The target is large ribosomal subunit protein uL24 from the Terrabacteria group.

Target sequence: MAARVKREDTVQVVRGRDKGKRGTVQQVDRREGVALVEGVNIVKKHVRAGQQTARQAGIISMETPIALSKLMPVCPSCDRPVRVGIKALQDGTKSRVCKRCGEMLS

Starting nanobody, numbered sequentially along its chain: QVQLVETGGGLVQPGGSLRLSCTASGFTVNDYIMNWVRQAPGKGLEWLSRITDGSGYTKYADSVKGRFTISRDNAKNTLYLQMNSLQPDDTAVYFCARMVMSRKYGEFPQDSWGQGTQVTVSS

The two are predicted to dock like this:
Amino acid sequence: MAARVKREDTVQVVRGRDKGKRGTVQQVDRREGVALVEGVNIVKKHVRAGQQTARQAGIISMETPIALSKLMPVCPSCDRPVRVGIKALQDGTKSRVCKRCGEMLS
Amino acid sequence: QVQLVETGGGLVQPGGSLRLSCTASGFTVNDYIMNWVRQAPGKGLEWLSRITDGSGYTKYADSVKGRFTISRDNAKNTLYLQMNSLQPDDTAVYFCARMVMSRKYGEFPQDSWGQGTQVTVSS
């Protein structure tokens, strides 16, 4: 299956805590079904000192991986989160297309 | 066993530069997302920079963008933070941390930390 969400895409969160937020995809892990998205899924976590872990306790705020099912790529032409279709090219490669306007996403 | 060791901290004058190193053992730095984080005296932890696995995509907090550069040397299994134009409010203990991607999104992704290296920016 061709990738629906790729690194460097602009995506919008369509479900959950951050619904409506947009960000740039920094990394995708397809096996885990998650992506790291700039400015999205930011959590505050109390970090405790421990063996083989951070030596200082404290609270950190940072982006955490978000499920791919909560994301939709934003079509630059439509400026909306869209469903993605796949168009097979003559050379056997595949390209994503916006199912709303038909433009190629890339 | 996973271990991270930060070095390169010290005393520097305002406007000065330092390069921090984070040497990893027990894993390959290039296989993981790596972060730099700092803790100023009496403050919480502040995320500074990230470098992704393999391709080396980088991201910076606004407070350090343009002044700090994250990089790695895969042959030495070492992560770097080049810090330029240092100011007194950059005084902190600096840590490197390994991040894991997880299906349980919302969990804290940092599973390994170093002991930190002190950076002091003062006249």

Every structure and effect described here comes from computational prediction, not measurement.

## R50K, T52V and V100I

Are R50K and T52V in the binder's CDR2, with V100I in CDR3, worth making? Probably not; predicted binding falls far below that of the starting design, our first reference.

Binder R50 hydrogen-bonds to target Q26, rests against L36 and forms a salt bridge with E63. Binder T52 meets target Q27, while V100 grazes target P65. The variant has no reliable modelled placement. Lysine keeps the charge but may miss arginine's broad hydrogen-bonding tip, though any of the substitutions could contribute.

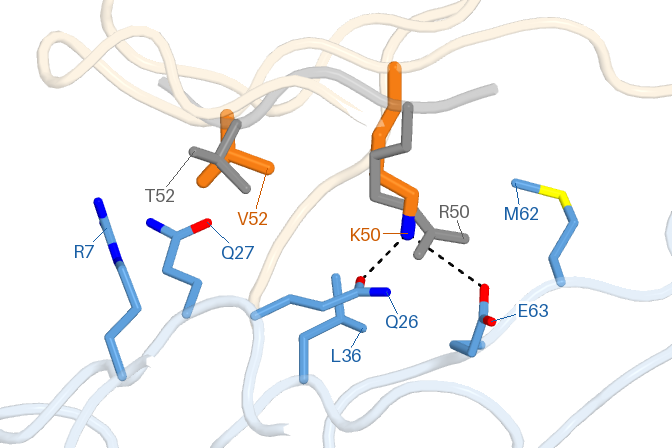
R50K and T52V near target R7, Q26, Q27, L36 and E63, with old side chains gray, new ones orange and target residues blue. Only one of the repeated predictions is pictured each time, with dashes for its possible hydrogen bonds; the discussion ignores those that don't recur across predictions.

## T52H, M101Y and F108W

Should we keep or cut T52H, M101Y and F108W? Cut them; predicted binding worsens.

In the reference's CDR3, M101 lies against target D29, V34, A35, L36 and P65, and F108 against target K45, V47, I60 and M62. Larger rings may crowd these mostly hydrophobic patches, or target Q27 beside binder position 52, but the new pose is too uncertain to tell.

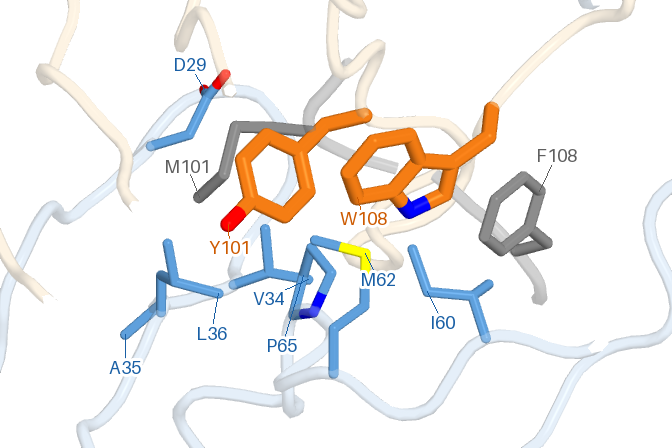
M101Y and F108W laid onto the reference pose, near target V34, L36, I60, M62 and P65.

## Y105D

Would swapping the reference for the Y105D variant improve binding? No, it is predicted to be a lateral change.

Y105 in CDR3 only brushes target N41 and P65, so there seems little to lose. Aspartate makes no lasting contact, and binder R103 gives up its hydrogen bond to the target E32 backbone at no apparent cost.

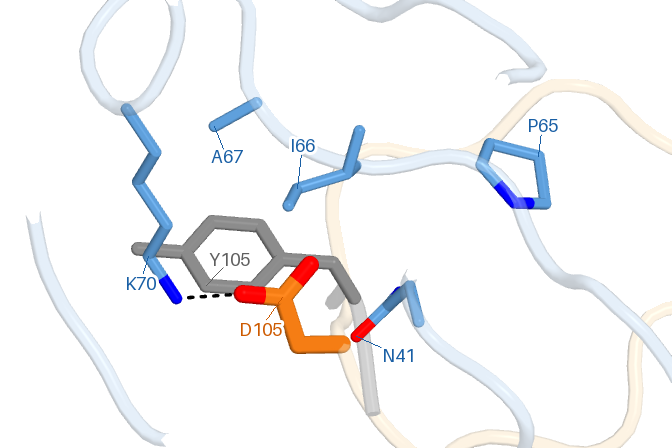
Y105D near target N41, P65 and A67.

## R103S

Is binding diminished in the R103S variant? No, it is predicted to hold steady.

R103 in CDR3 leans on target E32 and bonds to its backbone, whereas serine merely skims target V34, P65 and A67. In the framework, Q39 gains a hydrogen bond to the target Q56 backbone and L45 leaves target G58. The arginine appears dispensable.

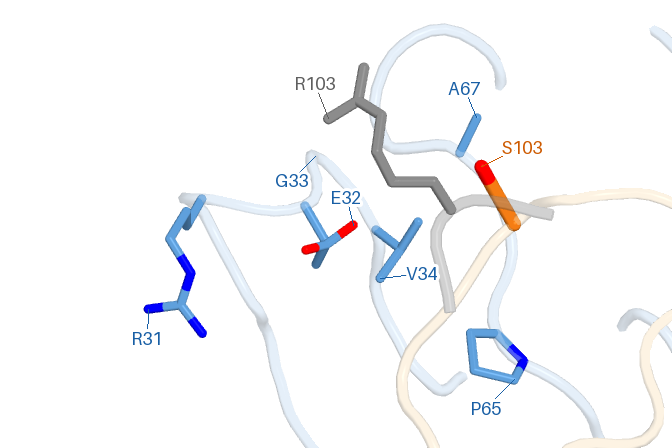
R103S near target E32, V34, P65 and A67.

## R50S

Is R50S on its own worth making? Probably not; binding is predicted to fall sharply.

The variant cannot be placed with confidence. Serine is short and neutral, so it presumably can neither reach target Q26 and L36 nor pair with E63 as arginine does. This single substitution shows that binder position 50 matters in itself.

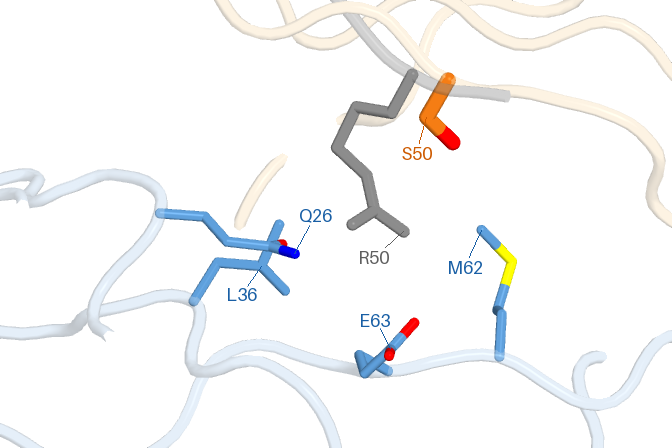
R50S near target Q26, L36, M62 and E63.

## M101D, R103F and Q110D

What is the call on M101D, R103F and Q110D, all in CDR3? Cut them; modelled binding weakens.

No dependable pose emerges. The aspartates put charge where binder M101 meets target V34 and L36 and where binder Q110 meets target M62. Burying charge against hydrophobic groups is costly, which is a plausible cause, although R103F is not separated from it.

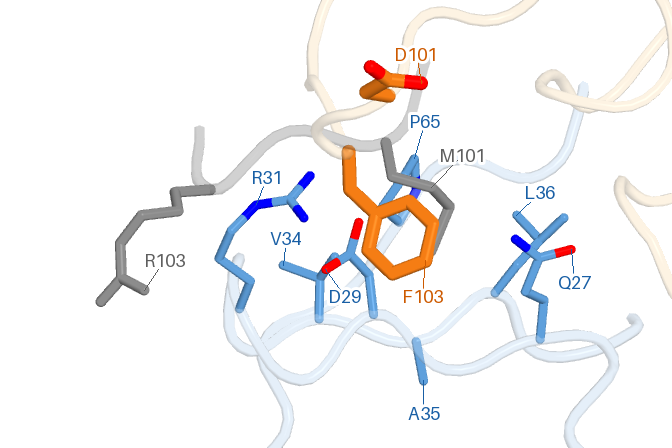
R103F and M101D laid onto the reference pose, near target D29, R31, V34 and L36.

## D111L

Would the D111L variant improve on the reference? No, predicted binding is about the same.

D111 in CDR3 hardly reaches target Q52, while leucine finds a hydrophobic partner in target M62. However, binder W47, T52 and Y57 lose their packing against target M62, Q27 and Q26 respectively, which may cancel the gain.

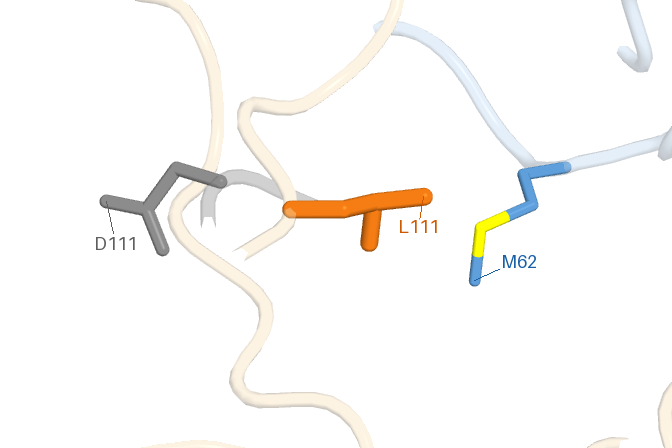
D111L beside target M62, with the old binder laid onto the new pose.

## M101L

Does M101L diminish binding? No, it is undiminished in the prediction.

Leucine keeps target D29 and P65 and adds Q27, but leaves V34, A35 and L36. Binder E107 gains a salt bridge to target K45, while binder W47, R103 and F108 lose some packing. Position 101 seems to tolerate another hydrophobic side chain of similar size.

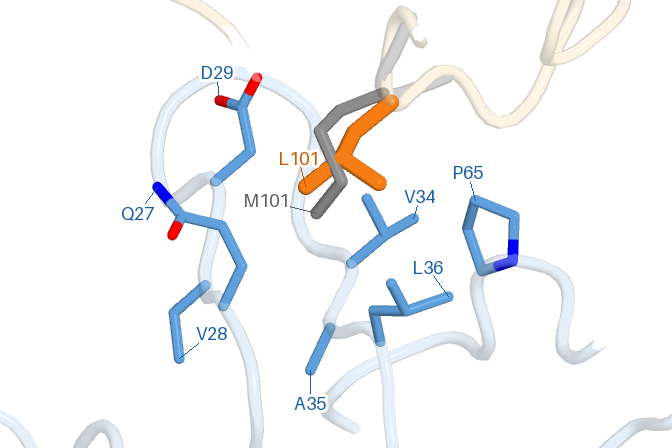
M101L near target Q27, D29, V34, L36 and P65.

## G106Q

Is G106Q in CDR3 worth adopting? Not for binding; no change is expected.

Glycine has no stable contact, whereas the glutamine variant makes a backbone hydrogen bond to target K45. Binder Q39, L45 and Q110 also gain contacts, but F108 leaves target K45 and P109 leaves target T64 and P65. The trade appears even.

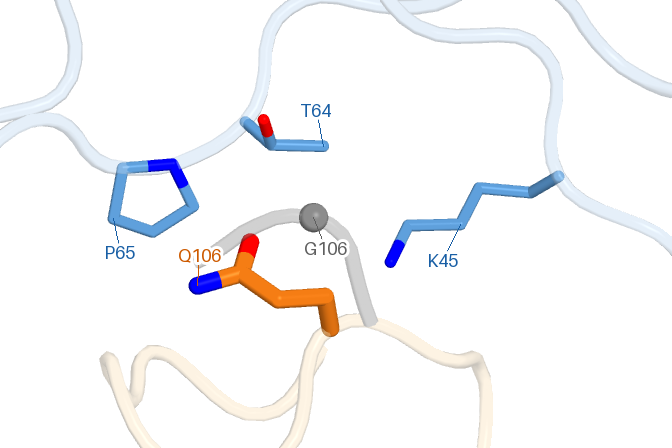
G106Q near target K45, T64 and P65, with the old binder laid onto the new pose.

## M99E, V100T and M101L

Do we keep or cut M99E, V100T and M101L in CDR3? Cut them; predicted binding declines.

The variant's placement is unresolved. Since M101L alone is tolerated, suspicion falls on its companions. M99E puts a charge where methionine touches the hydrophobic target L36, and V100T adds polarity near target P65.

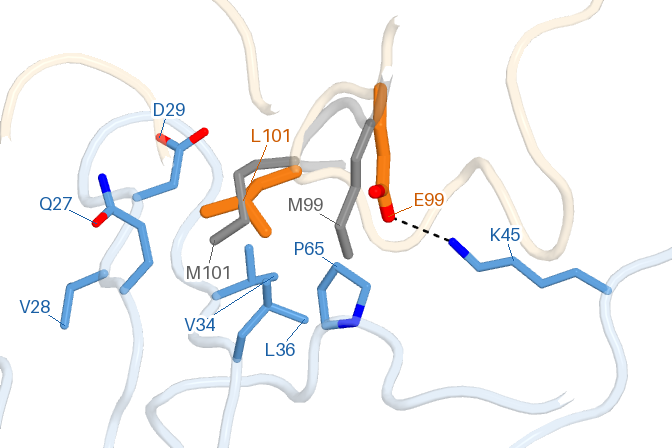
M101L and M99E near target D29, V34, L36 and P65.

## R50Q, K59Q and P109Y

Would a variant with R50Q, K59Q and P109Y serve better than the reference? No, a large setback is predicted.

The glutamines remove the CDR2 charges that pair with target E63 and E38, and tyrosine replaces a CDR3 proline lying against target T64 and P65. No trustworthy pose remains. Given R50S, losing the arginine could be explanation enough.

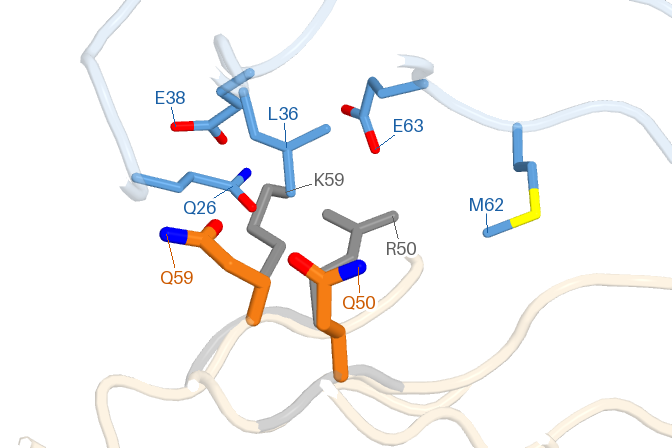
K59Q and R50Q laid onto the reference pose, near target Q26, L36, E38 and E63.

## R50P

Is binding diminished in the R50P variant? Yes, the predicted loss is severe.

Proline offers neither a hydrogen-bond donor for target Q26 nor a charge for E63, and it may distort the binder's backbone. As with every other replacement of R50, the complex cannot be modelled confidently.

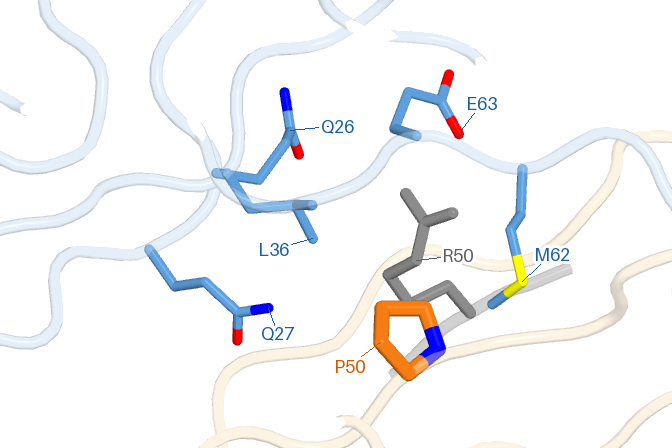
R50P near target Q26, Q27, L36 and E63.

## S55W, G106H and P109M

Are S55W, G106H and P109M worth making together? Probably not; predicted binding drops steeply.

S55 in CDR2 hydrogen-bonds to target R7, and binder P109 sits against target T64 and P65. Tryptophan adds considerable bulk, and replacing both glycine and proline may reshape CDR3. With no reliable pose, the cause stays open.

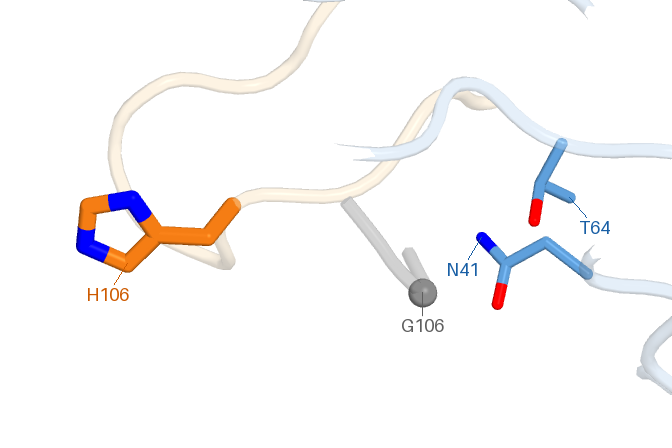
G106H laid onto the reference pose, near target N41 and T64.

## D53S

What is the call on D53S in CDR2? Keep it; predicted binding improves, and this variant becomes the reference.

Aspartate already hydrogen-bonds to target Q27. Serine does so too and adds a bond from its backbone, although binder L45 slips off target G58. A smaller, neutral side chain may let the loop settle more closely against Q27.

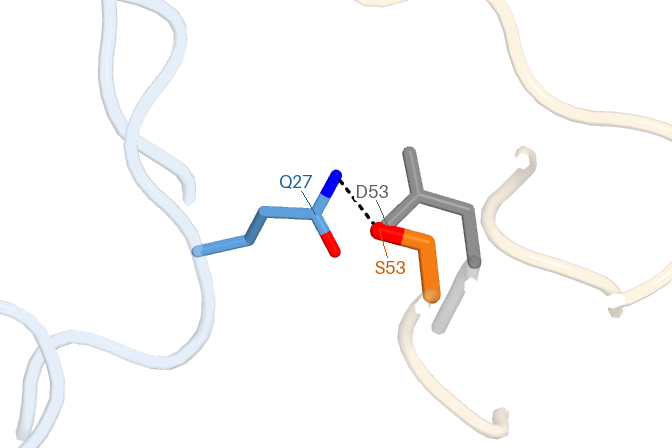
D53S beside target Q27.

## M99K

Would adding M99K improve the new reference? No, it is a major predicted setback.

Binder M99 rests on target L36, and with lysine no convincing pose forms. Both variants that charge this position fare worse, whichever the sign, suggesting that it needs a hydrophobic side chain.

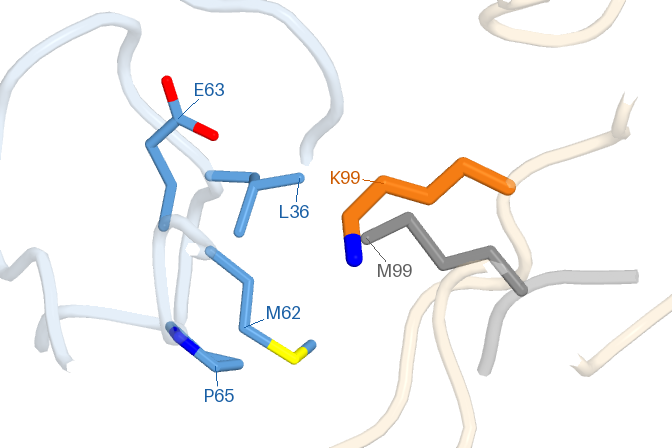
M99K near target L36, M62, E63 and P65.

## S55E

Does S55E weaken binding? No, predicted binding stays level.

In this reference, binder S55 only grazes target R7. Glutamate forms a salt bridge with R7 but also approaches the negative target E8, so attraction and repulsion may offset each other. Elsewhere, binder L45 and W113 gain packing while F108 and P109 lose some.

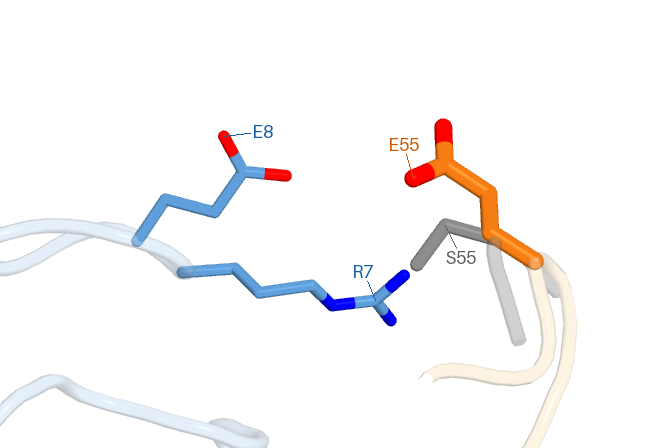
S55E beside target R7 and E8.

## K59F, F108D and P109T

Are K59F, F108D and P109T worth adopting? Probably, yes. A gain in binding is predicted, and all three enter the reference.

Binder K59, here touching target E38 and salt-bridged to E63, gives way to a ring that lies against target Q26. In CDR3, D108 loses phenylalanine's contacts with target K45, I60 and M62, and T109 only brushes K45. Meanwhile, binder Y105 gains a hydrogen bond to K45, and R103 another to the target G33 backbone. The loop may be rearranging favorably, but no substitution can take sole credit.

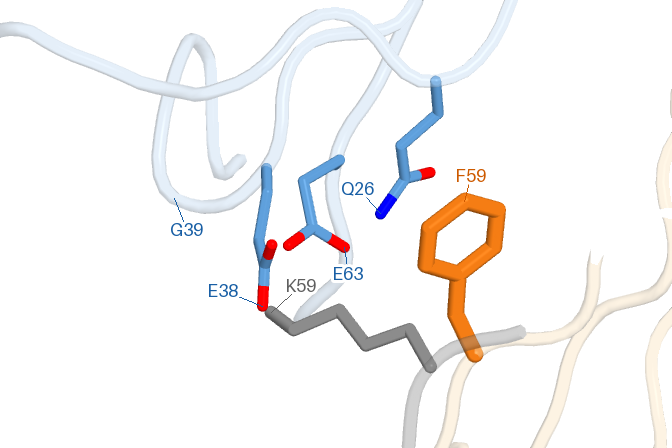
K59F near target Q26, E38, G39 and E63.

## N30D, S53A and F59K

Should we keep or cut N30D, S53A and F59K? It makes little difference; predicted binding is flat, and the reference stands.

Position 30 in CDR1 has no stable contact either way. Binder A53 retains only the backbone bond to target Q27, K59 regains its salt bridge to target E63, and R50 loses its bond to target Q26. Unless opposing effects cancel, neither the serine hydroxyl nor the phenylalanine ring seems essential.

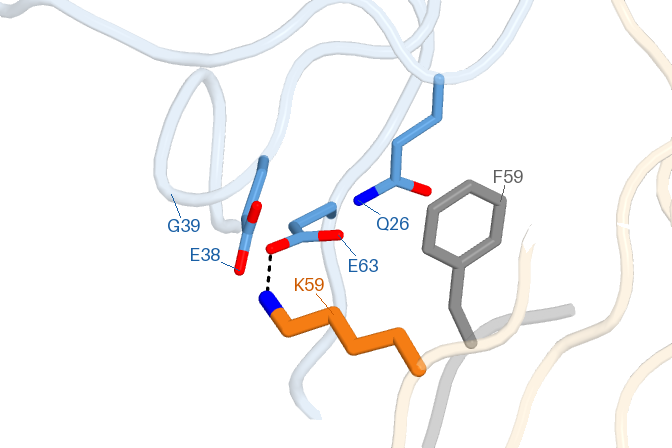
F59K near target Q26, E38, G39 and E63.

## G106A

Would swapping the reference for the G106A variant help? Yes, an improvement is predicted, and it becomes the reference.

Where glycine makes no lasting contact, alanine lightly touches target V43, K45 and T64. Such faint contacts hardly explain the gain. The methyl group may also steady CDR3, though glutamine brings no benefit here in the starting design.

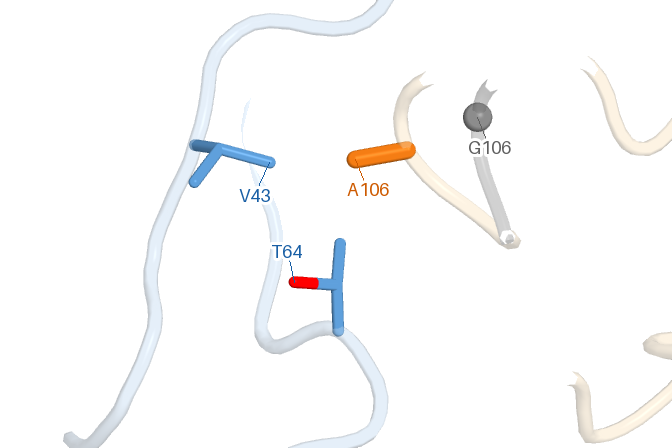
G106A near target V43 and T64.

## What the target wants

The best design carries D53S, K59F, G106A, F108D and P109T. It has a confidently modelled interface and is predicted to bind far better than the start.

Its sequence: QVQLVETGGGLVQPGGSLRLSCTASGFTVNDYIMNWVRQAPGKGLEWLSRITSGSGYTFYADSVKGRFTISRDNAKNTLYLQMNSLQPDDTAVYFCARMVMSRKYAEDTQDSWGQGTQVTVSS

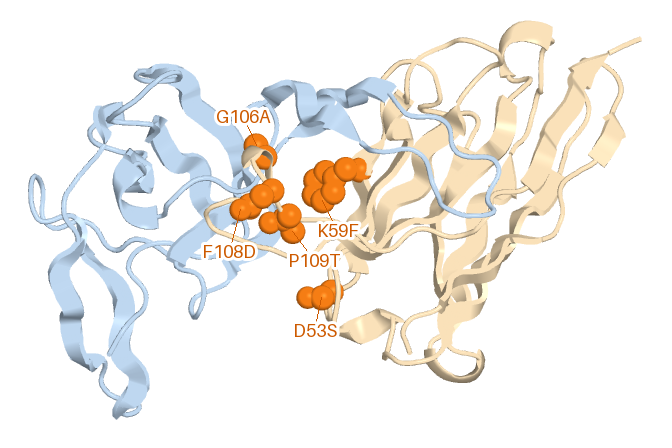
The final complex, with the target pale blue, the binder pale orange and side chains that differ from the start as orange spheres.

The predictions favor arginine at binder position 50, spanning target Q26, L36 and E63. They also favor hydrophobic side chains on the target surface around L36 and P65: methionine at binder position 99, and methionine or leucine at 101. A small neutral residue suits position 53, whose backbone bonds to target Q27, and alanine suits 106. Position 59 appears to accept phenylalanine or lysine.

Binder positions 103 and 105 tolerate substitution in the starting design, although Y105 ends up against target K45, M62, T64 and P65. The framework contributes contacts that no variant tests directly: V37, L45 and W47 gather around target I60, and L45 pairs backbone to backbone with target I59.

The predictions argue most clearly against replacing R50 or putting charge at 99. Combined substitutions also counsel caution with aspartate or a large ring at 101. Finally, a new contact offers no predicted benefit by default, particularly when it brings like charges together or costs packing elsewhere.